Student: The target is a bacterial addiction module antidote protein of the HigA family, with this sequence: MDKELADIHPGEILFEDFLKPMNLSAYKLAKDTKIDPKRISDIVHGRRAISVDTALRFSQYFGNSAEFWLNIQNHFDLEQKKKELKKELKEIRRFIPIEKAS

The starting design is an antibody Fv, numbered sequentially along each chain: VH: EVKLVESGGGLVKPGGSLKLSCAASGFTLGDYVMSWVRQTPEKRLEWVATIYQVEGAIYSLDSVKGRFTFFRDNARNTLYLQMSSLRSEDTAMYFCSRSSPGNRPVYWGQGTLVTVSS VL: DVLMTQTPLSLPVGLGDQASISCRSSQSLLTIFGYDKLEWYLQKPGQSPKLLIYKGSNRFSGVPDRFSGSGSGTDFTLKISRVEAEDLGVYYCFQSYTNLYTFGGGTKLEIK

Structure prediction before any mutation:
């Protein structure tokens, strides 16, 4: 099983893996991808999710897959929701298939 | 599952060449930061190079610049290290690692041994 | 280059004892986002290194709670509250604050 760092927002990955190593500013990223600079800043600071639109634009710009961006976002969202819904999920009983209805 | 397998190590004389491979499975290699790390006979860990997702974005030790070439073959899901002008100080176990997300190695291969000796 | 200095180089302990390993960096590893780019790894004999602690204090998945990391900026500590036989090996600190990543020199944890 792929073991990911569950508490790392996709914005940290954008900064640490893409912006910082290439000396690329959030402003230049926003300009070159035609995304509102406020949205890029919010993503980098962990306040905004990477949408499908943003994932496609980042994919075109950086050359990696849109699925990469969406997968790290989905993983983060899933792990946060597990924490939030812990009690509610315990109340849902596992479905048990019925062998025969007769 | 994420798996990395290095190969291509061996015994070579000073000034010689070797090509190391890192075969990746369980993930798309081009989507992640990849690295070469070596461990000397003294058990020191030394970061050799980082290969970022953006094509051409490669950072490496000054001591290997001009001698080591790093490239990725996305069709084969394999990372390569072409070594030339090898020196005795290049003797080490060479690991490849997936260093993303967040620029830290989480997955490592088993390593391949390079010995540079007359 | 960021110099990472680990002490001690060798740490003999009894099983069940507490162990403490220090790592000092030549510059601050604290980012403007409030986290430190400092990791701890354990390498057991014949194995590749395994991640224990990231961002100075966060335990990686599957790491027992007897491992704890502390510190910030330039000074970091890894503690093992009750050493077990499986904890023996070489511990390394690691920084990725700069683009030229560096490891500490290692600390060998061994039975006295």

How does it sit on the target?

Tutor: Every structure and binding outcome here comes from computation, not from measurement. Heavy CDR-H2 covers a largely nonpolar patch formed by target F18, P21, M22 and F62. In CDR-H3, heavy G102 and N103 hydrogen-bond to target D17, while heavy R98 pairs with target D2. Light K37 and K55 form salt bridges with target E16 and E12 respectively, and light F33 rests against target F15, V44 and H45.

Student: What impact does heavy P101R + light F60E have on binding strength?

Tutor: Predicted strength is essentially unaffected, so the starting design stays. Heavy P101 in CDR-H3 lies against target I13, whereas arginine only grazes L5 and I8. Light F60 in CDR-L2 leans on target K3 and L5, whereas glutamate just reaches E4. New hydrogen bonds, from heavy Q53 to target D17 and heavy N103 to target E16, may offset the lost packing.

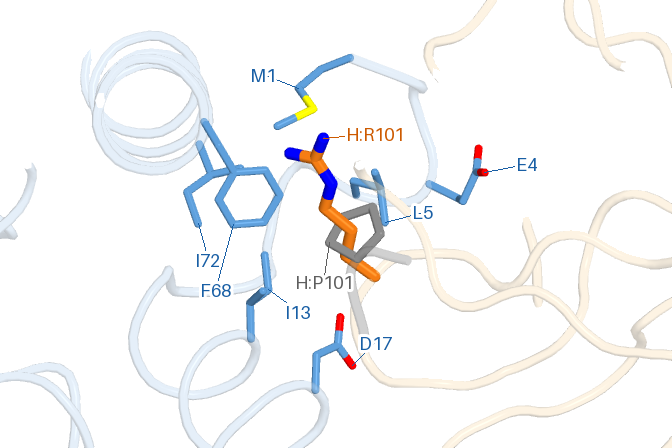
Heavy P101R is shown with the old side chain in gray, the new one in orange and target residues, including L5 and I13, in blue. Throughout, dashed lines are the polar contacts of just the one model drawn; the text follows the consensus of the predictions, so the two can differ.

Student: How does heavy Y107W compare in affinity with the best design so far?

Tutor: It is predicted to match it closely, and is not kept. This CDR-H3 tyrosine hydrogen-bonds to target D2 and the backbone of K3, while tryptophan bonds to E4 instead. The target's N-terminal loop seems to offer alternative partners for a hydrogen-bond donor.

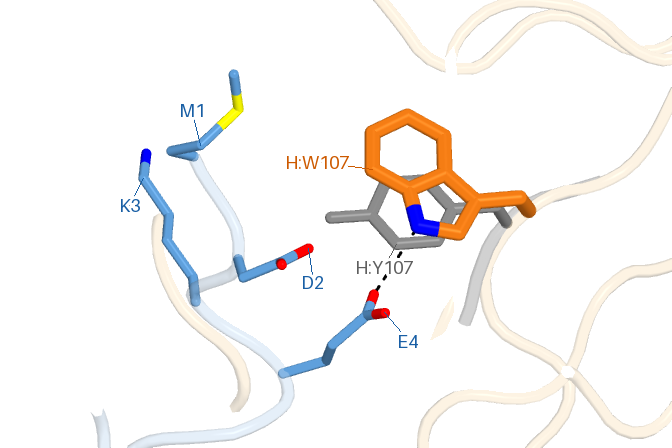
Heavy Y107W is shown beside target D2, K3 and E4.

Student: Does heavy G102E + light Y54D improve complementarity at the interface?

Tutor: No, predicted binding is far worse, and the pair is dropped. Heavy G102 bonds through its backbone to target D17; glutamate loses that bond and puts a negative charge near target E12. Light Y54, in the framework, rests on target L5, but aspartate finds no lasting contact. The salt bridge from light K37 to target E16 also goes. Adding acids against an acidic surface probably hurts, though this trial cannot divide the blame.

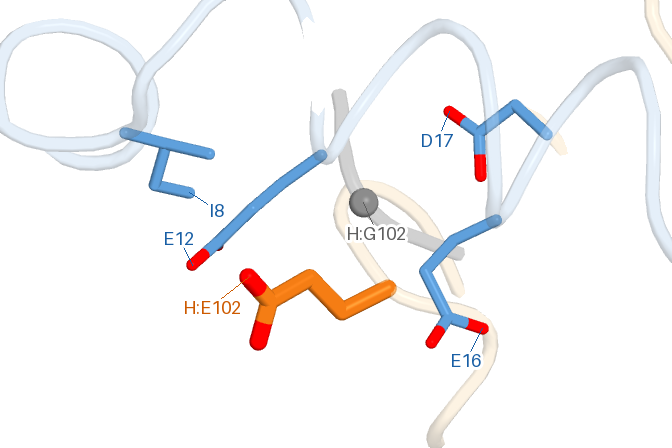
Heavy G102E is shown with target E12, E16 and D17.

Student: What does heavy Y52E + heavy R98N do to binding strength?

Tutor: Predicted strength falls sharply, so neither is kept. Heavy Y52 in CDR-H2 lies against target D17 and P21, and heavy R98 in CDR-H3 pairs with target D2. The variant cannot be placed reliably on the target, so its contacts are unknown. Trading a ring for an acid near D17 and removing the charged partner of D2 are both plausible costs.

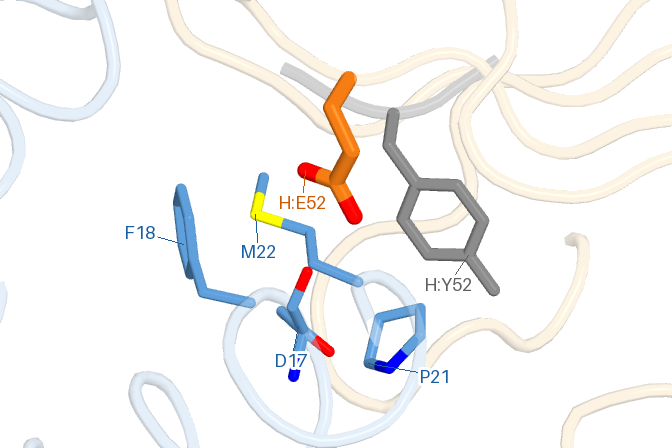
Heavy Y52E is shown near target D17, F18, P21 and M22.

Student: How does light F60D measure up to the best design so far?

Tutor: Its computed affinity is about the same, and the starting design remains. Aspartate gives up the ring's contacts with target K3 and L5 and makes no steady ones itself, while heavy Q53 gains a hydrogen bond to target D17. Together with the earlier glutamate, this suggests the ring is dispensable.

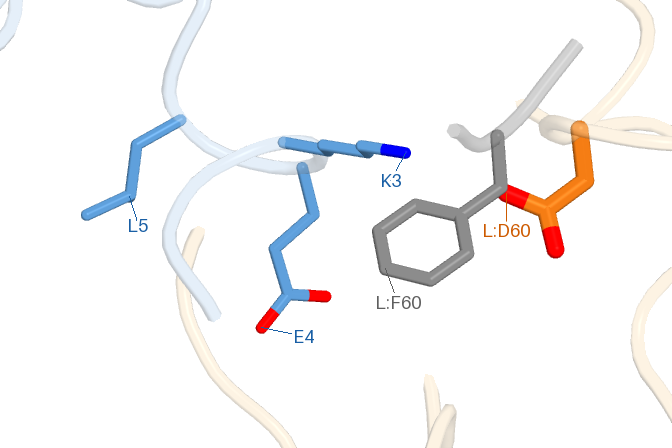
Light F60D is shown beside target K3, E4 and L5.

Student: Does heavy D31E + heavy A57T give a better fit?

Tutor: Yes, predicted binding improves, and this becomes the best design so far. In CDR-H1, heavy D31 hydrogen-bonds to target S65 and touches F68, whereas glutamate only brushes N64, S65 and F68. In CDR-H2, heavy A57 contacts target M22, and the larger threonine reaches P21 as well. Fuller coverage of that patch may outweigh the lost bonds, but neither replacement can take the credit alone.

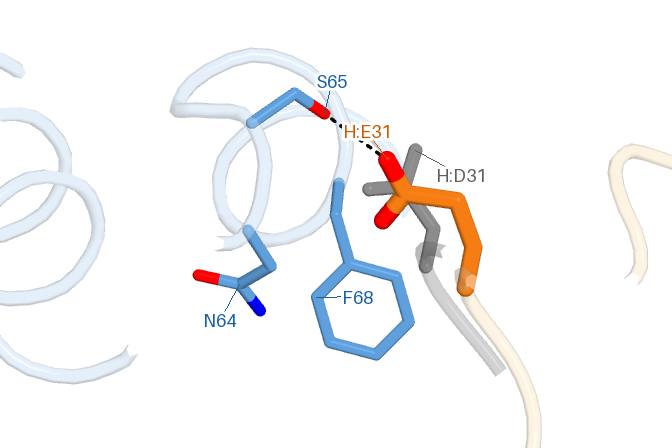
Heavy D31E is shown with target N64, S65 and F68.

Student: On that design, what is the effect of heavy E31L?

Tutor: Modelled binding strength hardly moves, so glutamate stays. Its faint contacts with target N64, S65 and F68 give way to a faint leucine contact with F68. Neither side chain appears engaged enough for the choice to matter.

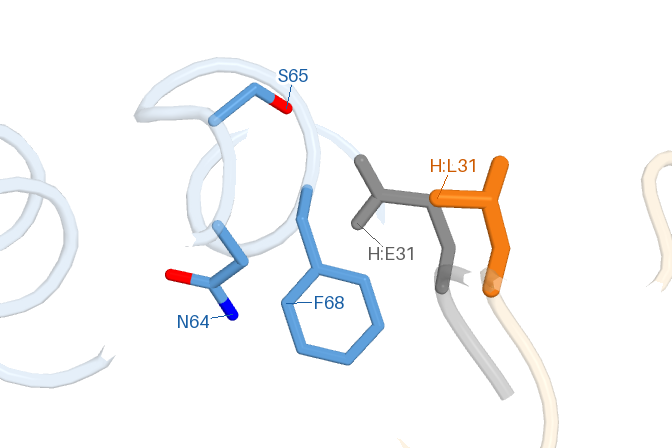
Heavy E31L is shown near target N64, S65 and F68.

Student: Where does heavy V106T stand against the best design so far?

Tutor: It outperforms it in predicted affinity and is carried forward. Neither valine nor threonine at this CDR-H3 position makes steady contact with the target. Elsewhere, heavy N103 loses contact with target E16, and light Y54 with target I8. The contacts do not explain the gain.

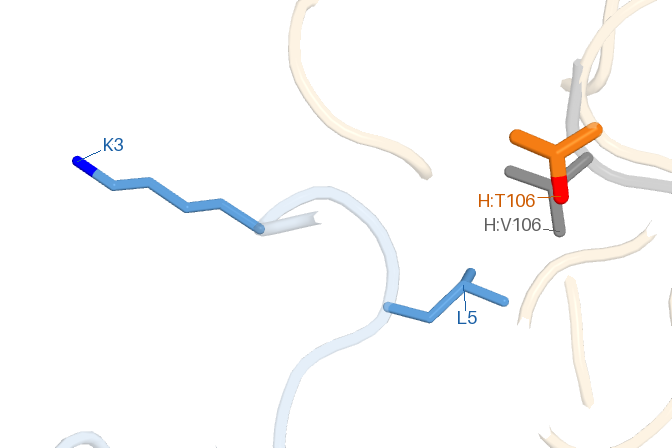
Heavy V106T is shown with target K3 and L5.

Student: Does heavy Q53I make the surfaces more complementary?

Tutor: Yes, computed binding improves, and the replacement is kept. Glutamine at this CDR-H2 position touches target F18, while isoleucine nestles against both F18 and F68. A branched hydrocarbon probably suits those aromatic rings better than a polar amide, which must shed water to be buried.

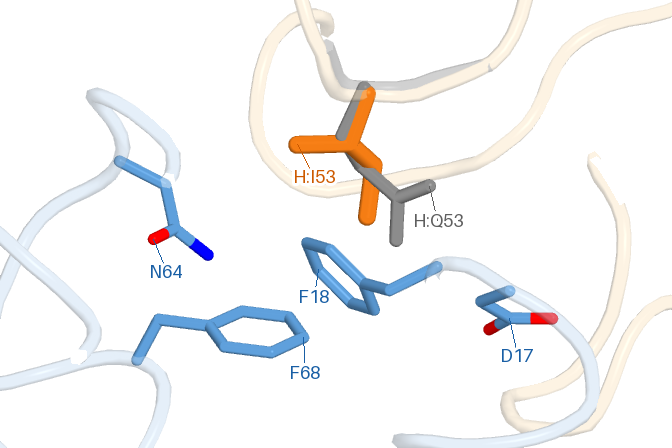
Heavy Q53I is shown beside target F18 and F68.

Student: How does heavy E31Y + light S61G affect binding strength?

Tutor: Predicted strength decreases, and both are set aside. Heavy E31 skims target F68, and tyrosine, despite its bulk, only skims S65 and F68. Light S61 in CDR-L2 sits against target E4, which glycine scarcely reaches, and heavy Y107 loses the hydrogen bond it now makes to E4. A looser hold on E4 may be responsible, but the two replacements are not separated.

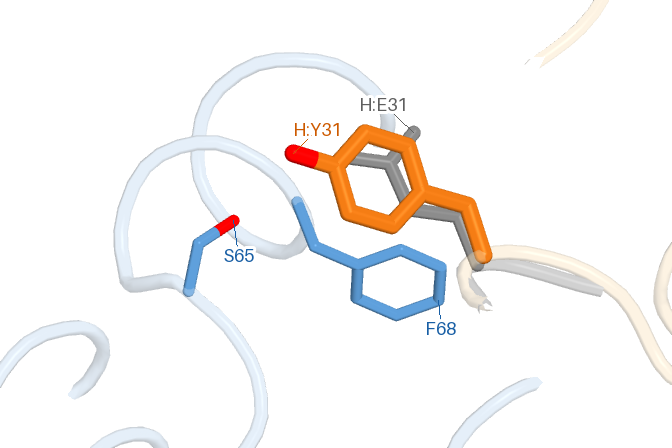
Heavy E31Y is shown near target S65 and F68.

Student: How does light K37N compare with the best design so far?

Tutor: The two are close in predicted affinity, so lysine stays. This CDR-L1 residue trades its salt bridge with target E16 for a hydrogen bond. Heavy N103 also loses its backbone bond to target D17, and heavy R104 a salt bridge with target E12. A neutral polar partner for E16 appears sufficient here.

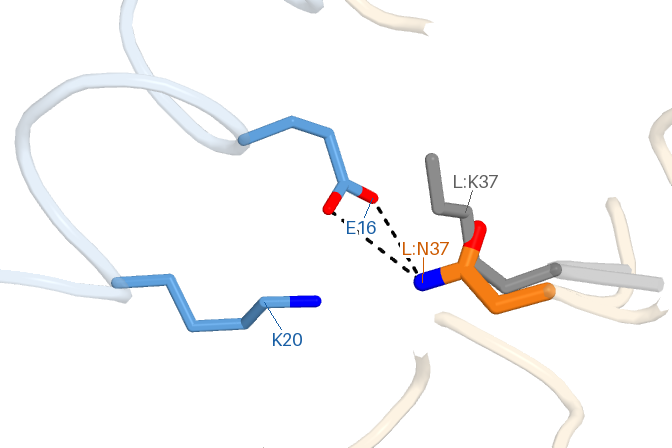
Light K37N is shown with target E16 and K20.

Student: Does heavy V33K + light F33M improve the fit?

Tutor: No, modelled binding is much worse, and the pair is discarded. Heavy V33 in CDR-H1 touches target D17, and lysine adds a salt bridge to that contact. In CDR-L1, light M33 meets target F15, V44 and H45, as phenylalanine does. Heavy N103 loses its backbone bond to D17, but that also happens harmlessly with light K37N, so the contacts explain little. Lysine might crowd the site, or flexible methionine might fill its space less well than a ring.

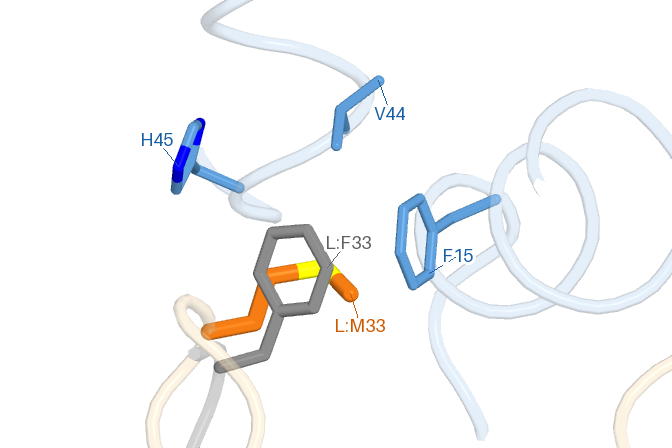
Light F33M is shown beside target F15, V44 and H45.

Student: What impact does heavy Y107R have?

Tutor: Expected binding strength is about unchanged, so tyrosine remains. Its hydrogen bond to target E4 gives way to arginine salt bridges with D2 and E4, and heavy R98 and T106 also gain bonds to E4. Charge pairs on a probably mobile, exposed loop may only just repay the cost of displacing water.

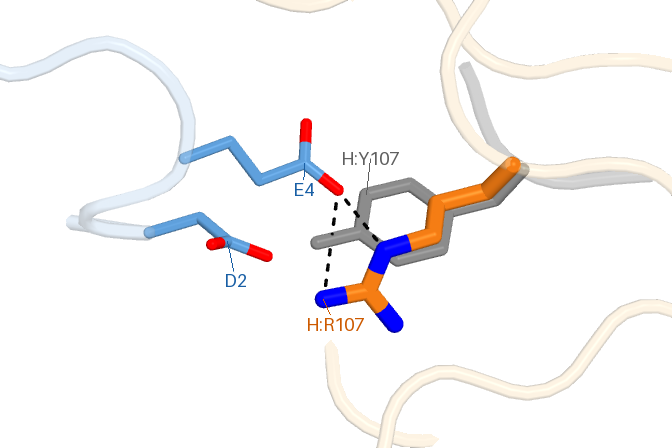
Heavy Y107R is shown with target D2 and E4.

Student: How does heavy V54T fare against the best design so far?

Tutor: It comes out about level in computed affinity and is not adopted. This CDR-H2 valine contacts target F18, M22 and F62, while the similarly shaped but more polar threonine keeps only M22. The contacts leave it unclear why that costs so little.

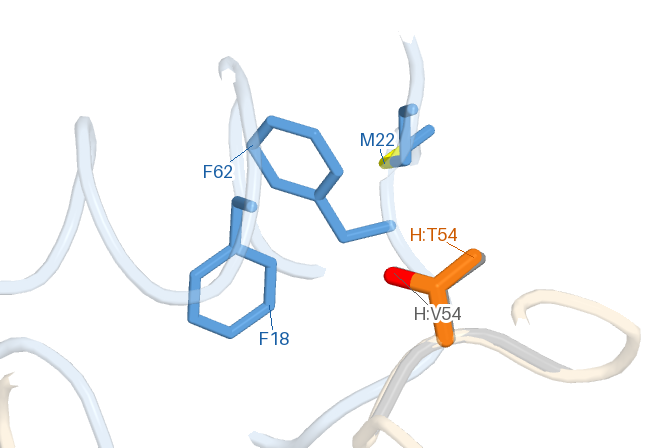
Heavy V54T is shown near target F18, M22 and F62.

Student: Does heavy G102E on its own improve complementarity?

Tutor: No, predicted binding worsens, and glycine stays. Glutamate keeps the backbone bond to target D17 this time and adds contact with I8 and E16, but again sits near the like charge of E12. Heavy R104 loses its salt bridge to E12, heavy N103 its backbone bond to D17, and heavy S100 its contact with target L5. Charge repulsion, perhaps with crowding of the loop, would fit both trials containing this replacement.

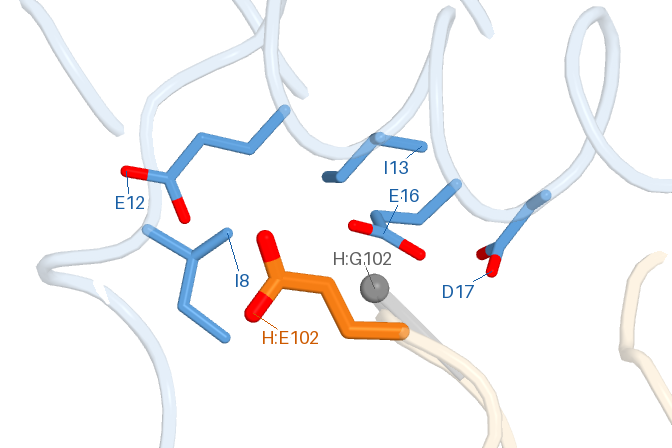
Heavy G102E is shown among target I8, E12, E16 and D17.

Student: Which design is best overall?

Tutor: The one carrying heavy D31E + Q53I + A57T + V106T, with the light chain unchanged. It is predicted to bind far better than the start, and its interface is modelled with confidence. Its sequence is: VH: EVKLVESGGGLVKPGGSLKLSCAASGFTLGEYVMSWVRQTPEKRLEWVATIYIVEGTIYSLDSVKGRFTFFRDNARNTLYLQMSSLRSEDTAMYFCSRSSPGNRPTYWGQGTLVTVSS VL: DVLMTQTPLSLPVGLGDQASISCRSSQSLLTIFGYDKLEWYLQKPGQSPKLLIYKGSNRFSGVPDRFSGSGSGTDFTLKISRVEAEDLGVYYCFQSYTNLYTFGGGTKLEIK

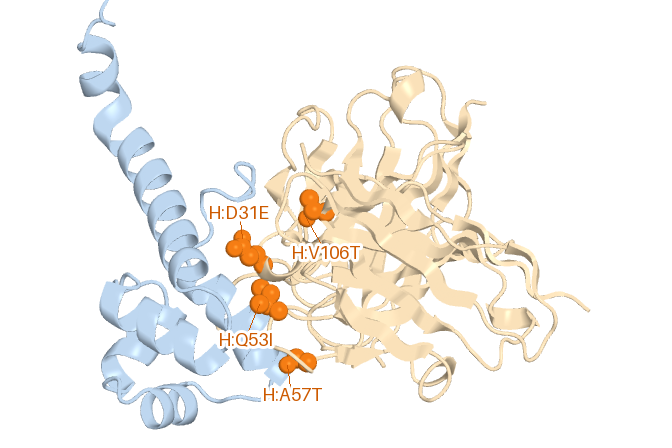
The whole final complex is shown with the target in pale blue, the binder in pale orange and the side chains that differ from the start as orange spheres.

Student: What does this target want from a binder?

Tutor: The predictions favor close, uncharged packing over target F18, P21, M22, F62 and F68, supplied by heavy Y52, I53, V54, T57 and Y59. Isoleucine at heavy 53 has the clearest support, while T57 is supported only together with heavy E31. Threonine at heavy 106 is also favored, for no visible reason.

Along the acidic stretch of target E12, E16 and D17, they favor glycine at heavy 102, surrounded by polar or positive side chains: heavy N103 and R104, light K55, and lysine or asparagine at light 37. Heavy R98 pairs with target D2, and the ring of light F33 covers target F15, V44 and H45. Heavy 107 and light 60 tolerate quite different side chains without gain.

The predictions argue against an acid at heavy 102 and, as pairs, against heavy Y52E + heavy R98N, heavy V33K + light F33M, and heavy E31Y + light S61G. They also argue against counting on extra salt bridges, which bring no predicted gain in these trials.